Side-chain changes in a minibinder against a PIN domain protein

Target, a PIN domain-containing protein from Acidobacteriota: MSSEFDHALRRLKPQKHRQPLKPRPESEMPFLEDDFVRPGSLLYDTTVYVDILQGRFPEAGEATLLAAHAWHSTVAQTELASVCALLDPARADSRDAVKQIAAAINRIPRHRTISPDPAIWFDAGILTGAFARLQSTPKAERRRILNDALIFATARKYGHAVLTRNIVDFDFLQQLDPSGRVLFYRSIRK

Starting minibinder, 92 residues: PTYFERVLAASGDYSEEESRLLRRIFKPILNVALIFNGSDPDELIDYITSELAKVAEEEGPEVAAIMYKLFAEYFRRYLGESSPLYRFFASQ

This is the structural model for those sequences.
């Protein structure tokens, strides 16, 4: 346990990052629309579930979803659970969304679902702290960054790429830890 | 509307009302399948066929038969004719 913490600090070297992070040019970022042939193992960020259920996931990427080896994070499932409680129960479309989220989560195989272990939590904490320091992230927003960092660190540990529409946050996380992989997509207008 | 919805409407096989009903049944099943999909086509087949058994009971066997055709066409378009998913749904 304690050796994992020292290892995380030694590997991530947060003290070596001293300048604000800047977005990379989009030409240097992998987009699902550009690389639809070989998806490999993908860990879905929360935005993937939301965009699929809302009809905002790009049609060109559906072949990738069908071909991918999909992996799921309990962190993303926690955010979906929060959405279910946040939505207005008086609205029929909110109740329908809750039913669809539940149906999807209940069908996800347990062997394809990953909970963060202590090493992932250590990595995520270090990434969040470095991100917040370099970007001057307001305290109120740091929990959102932690959830993204947990998803990113989970994917890295198991050799998956994170699939996400959240370009800025995951680009910055990858700059802090280049051993993590990310695959981006853009949501479509509904 | 999605590309699939436009193709369904343009086919001329179904009225506008029928197309809306079919979409309301097809898309929720597809969306859930897309989310949990692993590399194992049997998991998708088991889920979709289980849902289509409920459709046959609730909406009638003719609607369920149409859903099999829609899933076959969907998998043909996005995975091709060699896909085990296409082959299964096309054979029903």
């Amino acid at each position: 346990m304690s050796s994992e913490f020292d290892h995380a600090l030694r590997r991530l070297k947060p003290q070596k990052h001293r300048q604000p992070l800047k977005p990379r040019p989009e030409s240097e970022m992998p987009f699902l629309e550009d690389d639809f042939v070989r998806p490999g193992s993908l860990l879905y960020d929360t935005t993937v579930y939301v965009d699929i259920l809302q009809g905002r996931f790009p049609e060109a990427g559906e072949a990738t979803l069908l071909a991918a080896h999909a992996w799921h994070s309990t962190v993303a499932q926690t955010e979906l659970a929060s959405v279910c409680a946040l939505l207005d129960p008086a609205r029929a479309d909110s109740r329908d969304a809750v039913k669809q989220i539940a149906a999807a989560i209940n069908r996800i195989p347990r062997h394809r679902t990953i909970s963060p272990d202590p090493a992932i939590w250590f990595d995520a904490g270090i990434l969040t702290g470095a991100f917040a320091r370099l970007q001057s992230t307001p305290k109120a927003e740091r929990r959102r960054i932690l959830n993204d960092a947990l998803i990113f660190a989970t994917a890295r540990k198991y050799g998956h790429a994170v699939l996400t529409r959240n370009i800025v946050d995951f680009d910055f996380l990858q700059q802090l830890d280049p051993s993590g992989r990310v695959l981006f997509y853009r949501s479509i207008r509904k | 509307p999605t590309y699939f919805e436009r193709v369904l409407a343009a086919s001329g096989d179904y009225s506008e009302e029928e197309s809306r009903l079919l979409r309301r049944i097809f898309k929720p099943i597809l969306n859930v399948a897309l989310i949990f999909n692993g590399s194992d086509p049997d998991e998708l087949i088991d889920y979709i066929t289980s849902e289509l058994a409920k459709v046959a009971e609730e909406e009638g066997p003719e609607v369920a038969a149409i859903m099999y055709k829609l899933f076959a066409e969907y998998f043909r378009r996005y995975l091709g004719e060699s896909s085990p998913l296409y082959r299964f749904f096309a054979s029903q």

The target site combines hydrophobic helical surfaces around Ile52, Leu66 and Ala104 with the charged Glu59, Glu62, Arg107 and Arg112. All structures and effects on binding here come from computation, not experiment. Changes are made to the parent sequence, the best binder so far. Abbreviated residue names belong to the target unless marked as the binder's.

1. Problem: Leucine 79 in binder helix 4 rests against Leu66. Is changing it to isoleucine expected to increase affinity? Solution: No change is expected, and the parent stays. Isoleucine still meets Leu66, so either hydrophobic shape seems acceptable.

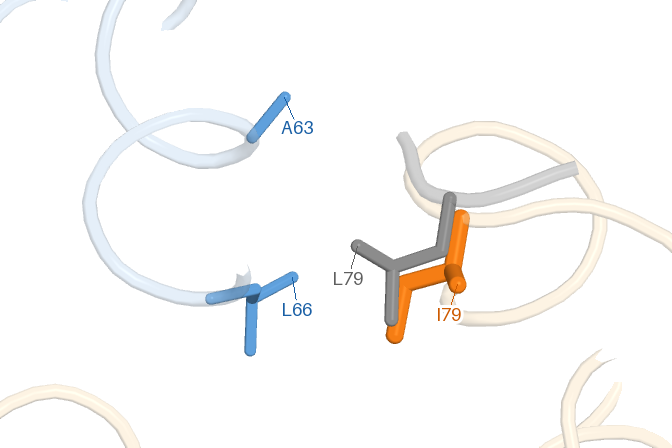
Leucine 79 to isoleucine near Ala63 and Leu66, with the old side chain gray, the new orange and target residues blue. Dashes in these pictures mark polar contacts in a single prediction; only those that persist from model to model count as bonds in the text.

2. Problem: Asparagine 31 in binder helix 2 touches Ile52, and glutamate 51 in helix 3 grazes Arg107. What is predicted for asparagine 31 to leucine with glutamate 51 to valine? Solution: Complex formation is predicted to be disfavoured. Leucine keeps the Ile52 contact, while valine has no lasting partner. Losing either polar group may be responsible.

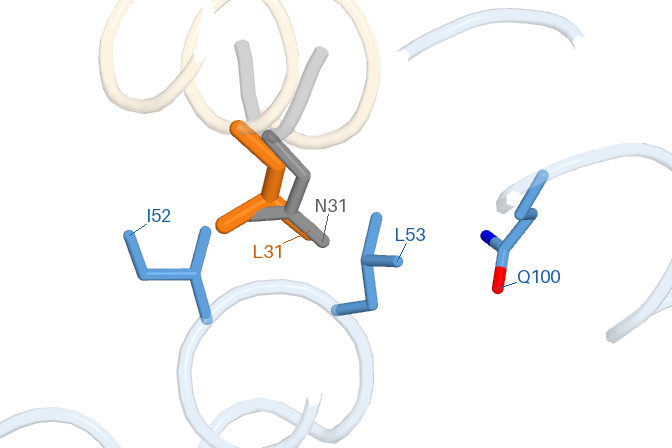
Asparagine 31 to leucine near Ile52 and Leu53.

3. Problem: What's the likely effect of phenylalanine 36 to tyrosine, glutamate 43 to tryptophan and phenylalanine 75 to tyrosine? The original residues respectively contact Arg107 and Ile108, brush Pro109 and His111, and touch Leu66. Solution: Likely a loss in binding. Both tyrosines keep those partners, tyrosine 36 hydrogen-bonds to the Ala104 backbone, and tryptophan meets Arg107 and Pro109. These added contacts do not explain the loss.

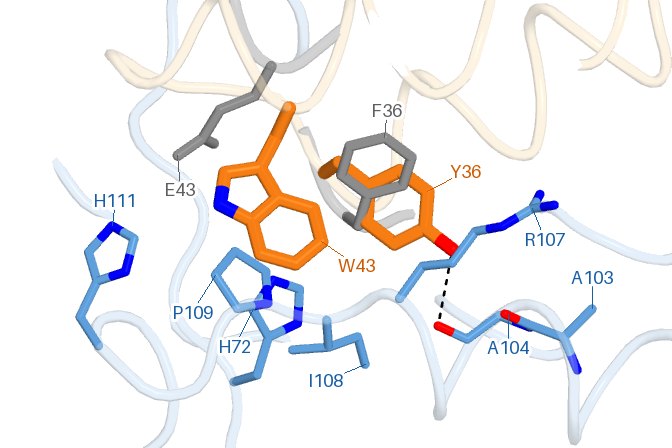
Phenylalanine 36 to tyrosine and glutamate 43 to tryptophan near Ala104, Arg107 and Pro109.

4. Problem: Isoleucine 35 in binder helix 2 nestles among Tyr49, Ile52, Leu53 and Ala104. Could isoleucine 35 to phenylalanine, with leucine 79 to glutamate beside Leu66, weaken the interaction? Solution: Yes, it likely weakens it greatly. Phenylalanine retains those neighbours, but glutamate loses Leu66. Crowding by the ring, a charge near hydrophobic surface, or both may be to blame.

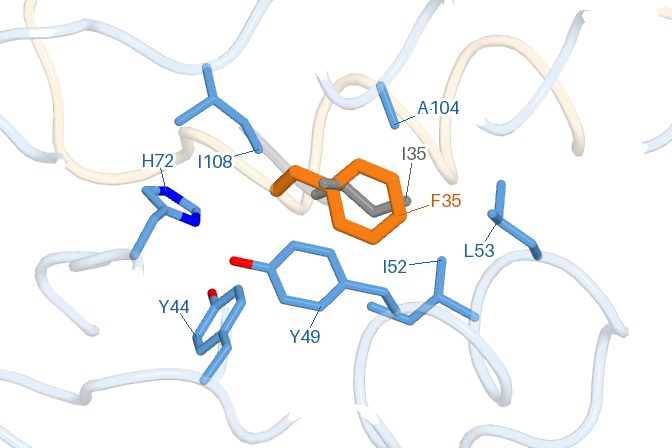
Isoleucine 35 to phenylalanine among Tyr49, Ile52, Leu53 and Ala104.

5. Problem: Binder Leu34 contacts Ile52, Glu62, Leu65 and Leu66, binder Glu51 grazes Arg107, and binder Tyr78 touches Ala63. How do leucine 34 to phenylalanine, glutamate 51 to asparagine and tyrosine 78 to phenylalanine look for binding? Solution: Poor; predicted binding deteriorates. Both phenylalanines keep their partners, asparagine has none, and binder Tyr74 loses its packing against Glu62 and Leu66. Extra bulk at 34 may disturb it.

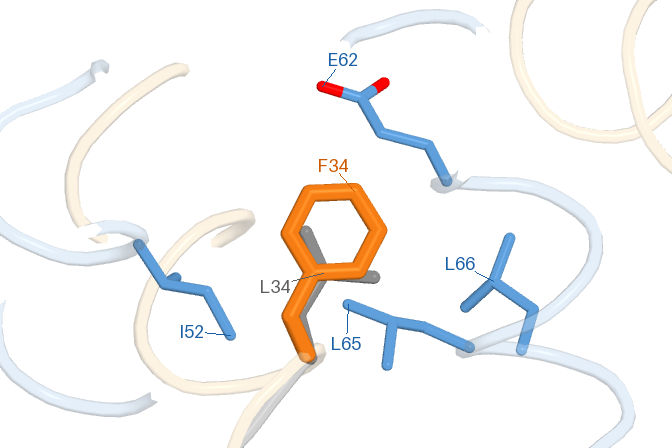
Leucine 34 to phenylalanine near Ile52, Glu62, Leu65 and Leu66.

6. Problem: Tyrosine 47 in binder helix 3 lies against Arg107. Is tyrosine 47 to glutamine expected to increase affinity? Solution: No; a decrease is expected. Glutamine still reaches Arg107, but an aromatic ring probably suits arginine's flat, charged group better.

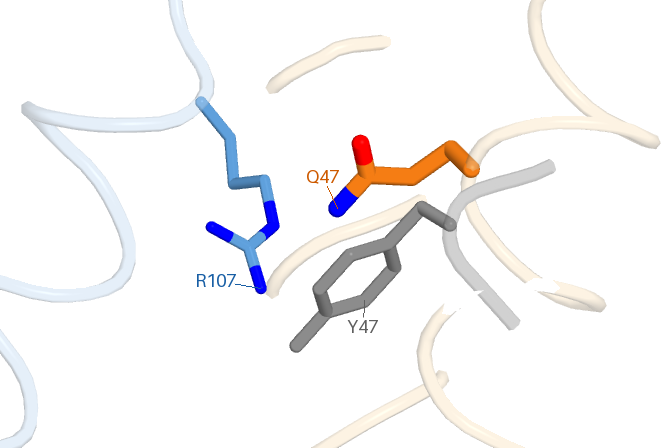
Tyrosine 47 to glutamine beside Arg107.

7. Problem: Serine 39, in a binder loop, touches His69 and hydrogen-bonds to Arg112. What is predicted for serine 39 to threonine with tyrosine 47 to glutamate, opposite Arg107? Solution: Complex formation is predicted to be disfavoured. Threonine preserves serine's contacts, and glutamate forms a salt bridge with Arg107. That pairing may not make up for the missing ring.

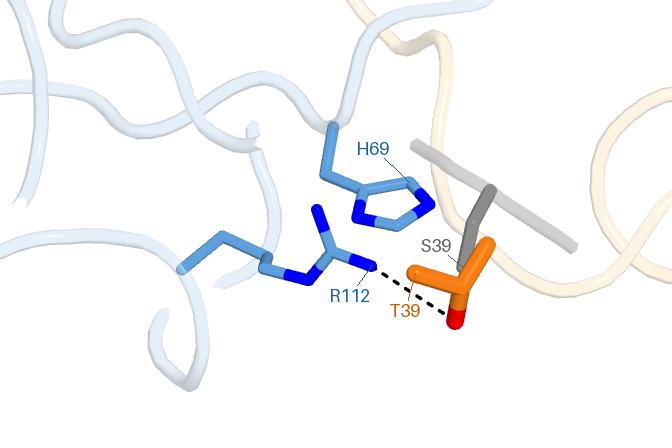
Serine 39 to threonine beside His69 and Arg112.

8. Problem: What's the likely effect of isoleucine 35 to histidine, in the pocket around Ile52, with tyrosine 78 to valine, against Ala63? Solution: Likely a loss in binding. Histidine hydrogen-bonds to the Tyr49 backbone, and valine still meets Ala63. Burying a polar ring may cost more than the bond returns.

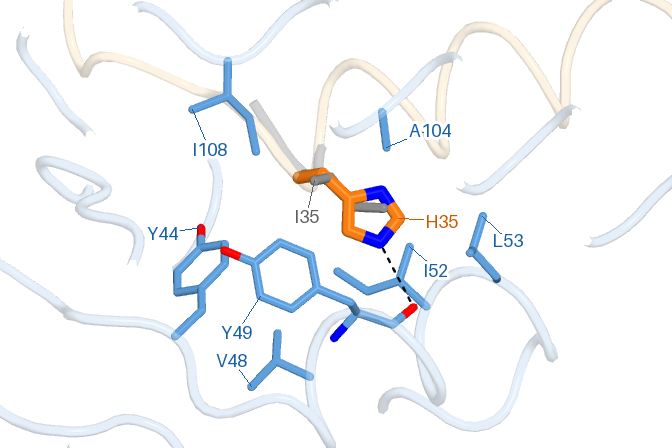
Isoleucine 35 to histidine among Tyr49, Ile52 and Leu53.

9. Problem: Binder loop residue Asn37 hydrogen-bonds to the Leu65 and Leu66 backbones. Could asparagine 37 to tryptophan, glutamate 43 to methionine near Pro109 and His111, and tyrosine 47 to aspartate against Arg107 weaken the interaction? Solution: Yes, they likely weaken it. Tryptophan loses the Leu65 bond, methionine only brushes Pro109, and aspartate pairs with Arg107 without packing against it. The lost bond and lost tyrosine are both plausible causes.

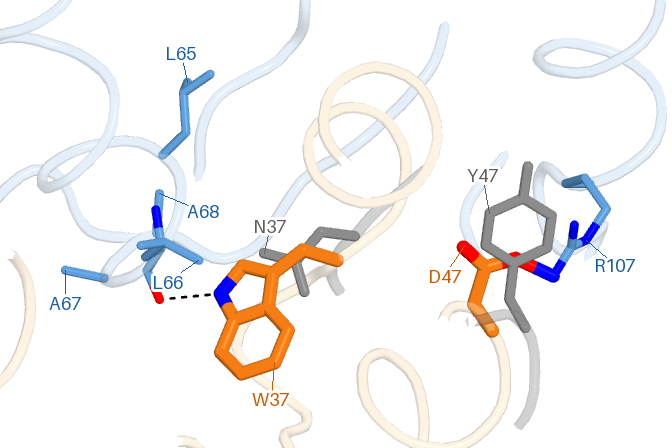
Asparagine 37 to tryptophan and tyrosine 47 to aspartate, with Leu65, Leu66 and Arg107.

10. Problem: Tyrosine 3 in binder helix 1 hydrogen-bonds through its backbone to Glu59. How does tyrosine 3 to methionine look for binding? Solution: Promising: predicted binding improves, and this variant becomes the parent sequence. Methionine keeps the bond and also leans on Glu59, while binder Tyr78 gains contacts with Glu59, Glu62 and Leu66. The flexible side chain may let this region settle closer.

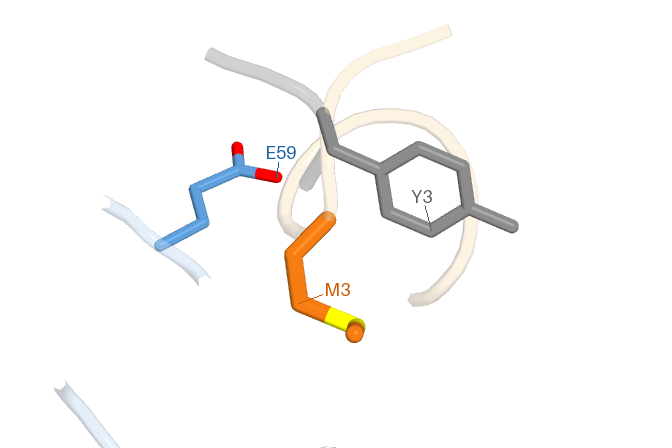
Tyrosine 3 to methionine beside Glu59.

11. Problem: Is tyrosine 47 to threonine, at the Arg107 contact, expected to increase affinity? Solution: No; a decrease is expected. Threonine still touches Arg107, but binder Val32 and binder Ile35 both lose Ala104. A short side chain seems a poor substitute for the ring.

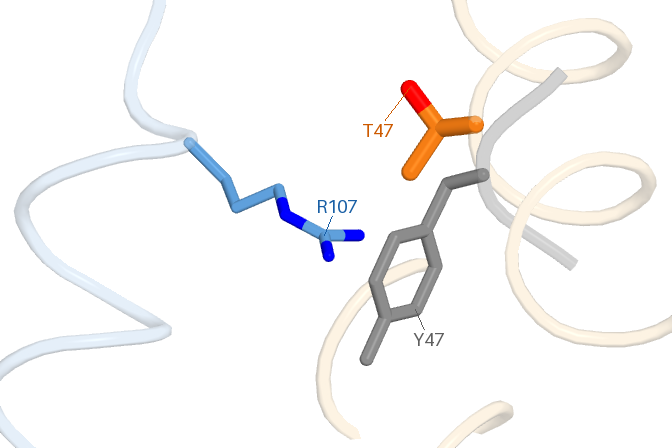
Tyrosine 47 to threonine beside Arg107.

12. Problem: What is predicted for isoleucine 35 to leucine, in the hydrophobic pocket, with tyrosine 47 to phenylalanine, against Arg107? Solution: Complex formation is predicted to be disfavoured. Leucine gains Tyr44 but gives up Leu53 and Ala104, while phenylalanine stays on Arg107. Isoleucine's branching, tyrosine's hydroxyl or both may matter.

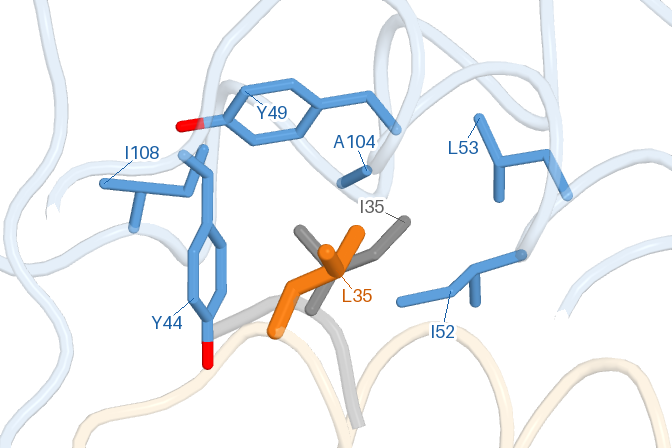
Isoleucine 35 to leucine near Tyr44, Leu53 and Ala104.

13. Problem: Tyrosine 78 in binder helix 4 now hydrogen-bonds to the Glu59 backbone and contacts Glu62, Ala63 and Leu66. What's the likely effect of tyrosine 78 to leucine? Solution: Likely no real change, so the parent stays. Leucine keeps only Glu62 and Ala63, suggesting that the other contacts are dispensable or offset by gains elsewhere.

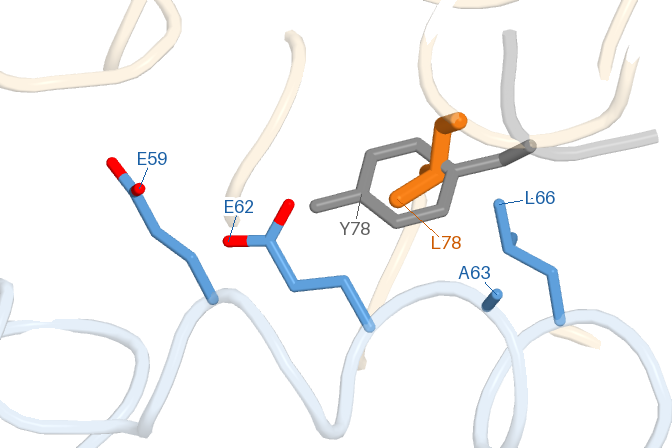
Tyrosine 78 to leucine near Glu59, Glu62, Ala63 and Leu66.

14. Problem: Binder Asn31 now hydrogen-bonds to the Ile52 backbone, while binder Tyr74 bonds to Glu62 and touches Leu66. Could asparagine 31 to aspartate with tyrosine 74 to arginine weaken the interaction? Solution: Yes, it likely weakens it greatly. Aspartate still touches Ile52 but loses the bond, probably because it lacks a hydrogen donor. Arginine forms a salt bridge with Glu62 but leaves Leu66. Either loss could contribute.

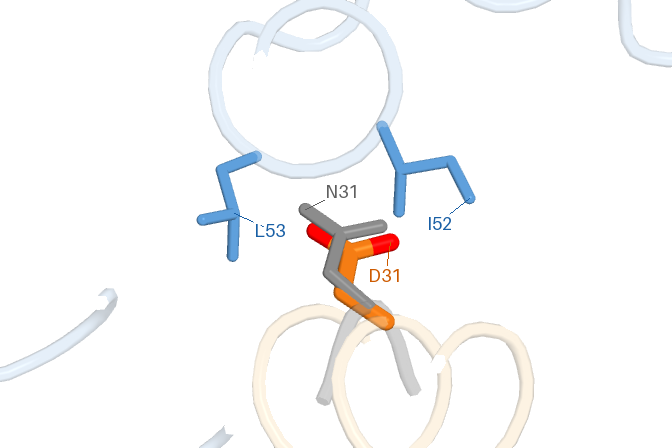
Asparagine 31 to aspartate beside Ile52 and Leu53.

15. Problem: Binder Phe36 contacts Arg107 and Ile108, and binder Ser39 now only skims His69 and Arg112. How do phenylalanine 36 to methionine and serine 39 to proline look for binding? Solution: Promising: predicted binding improves, and both changes enter the parent sequence. Methionine keeps Arg107 and bonds through its backbone to Arg112, while proline sits against His69 and Arg112. A more adaptable side chain, a stiffer loop or both may help.

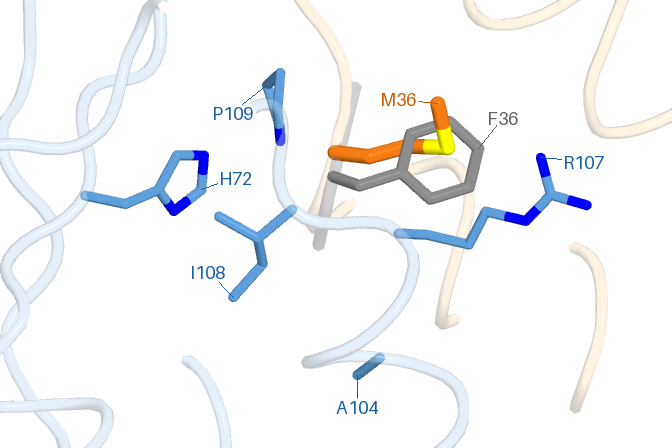
Phenylalanine 36 to methionine near His72, Arg107 and Ile108.

16. Problem: Binder Asn37 bonds to Leu65, Leu66 and Arg112, binder Ser50 grazes Arg107, and binder Tyr78 meets Glu59, Glu62, Ala63 and Leu66. Are asparagine 37 to glycine, serine 50 to glutamate and tyrosine 78 to glutamine expected to increase affinity? Solution: Yes, an increase is expected, and all three are kept. Glycine makes only light contacts, glutamate forms a salt bridge with Arg107, and glutamine retains Ala63. The charge pair and a freer backbone may help, but their effects cannot be separated.

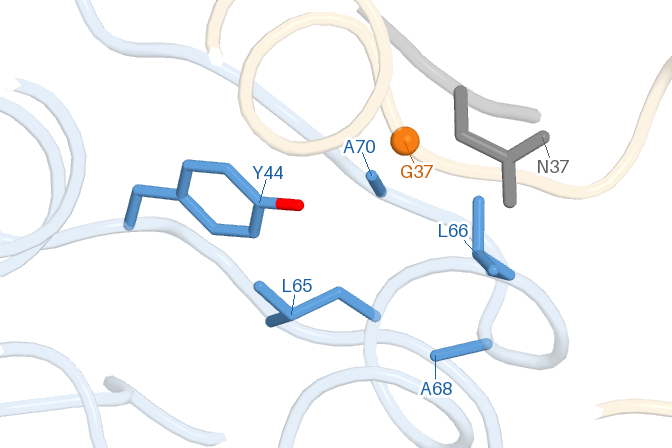
Asparagine 37 to glycine near Tyr44, Leu65, Leu66 and Ala70.

Variant 16 is the best overall and is predicted to bind far better than the start: PTMFERVLAASGDYSEEESRLLRRIFKPILNVALIMGGPDPDELIDYITEELAKVAEEEGPEVAAIMYKLFAEYFRRQLGESSPLYRFFASQ

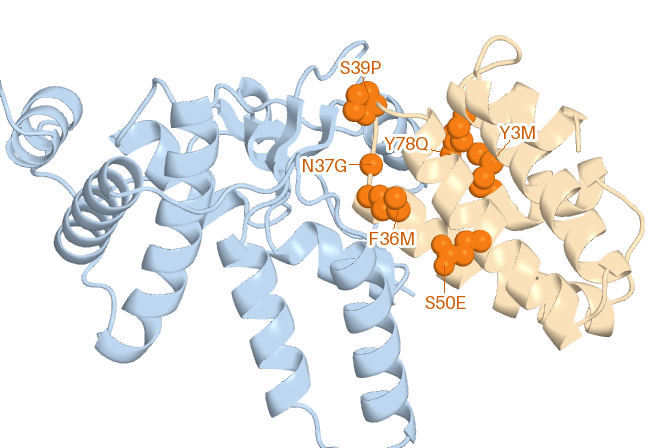
The final complex, with the target pale blue, the binder pale orange and side chains that differ from the start as orange spheres.

The predictions favour a binder whose helix 2 places aliphatic side chains, leucine 34 and isoleucine 35, on the surface around Ile52, with a neutral hydrogen-bond donor at 31. Tyrosine 74, phenylalanine 75 and a hydrophobic residue at 79 cover Leu66, while tyrosine 47 lies against Arg107. Methionine at 3 is favoured on its own. Methionine 36 with proline 39, and glycine 37 with glutamate 50 and glutamine 78, are supported only as groups.

The predictions argue against trading tyrosine 47 for smaller polar residues. Less certainly, since these changes come in combinations, they disfavour rings at 34 or 35 and charges at 31, 47, 74 or 79, even where a salt bridge forms.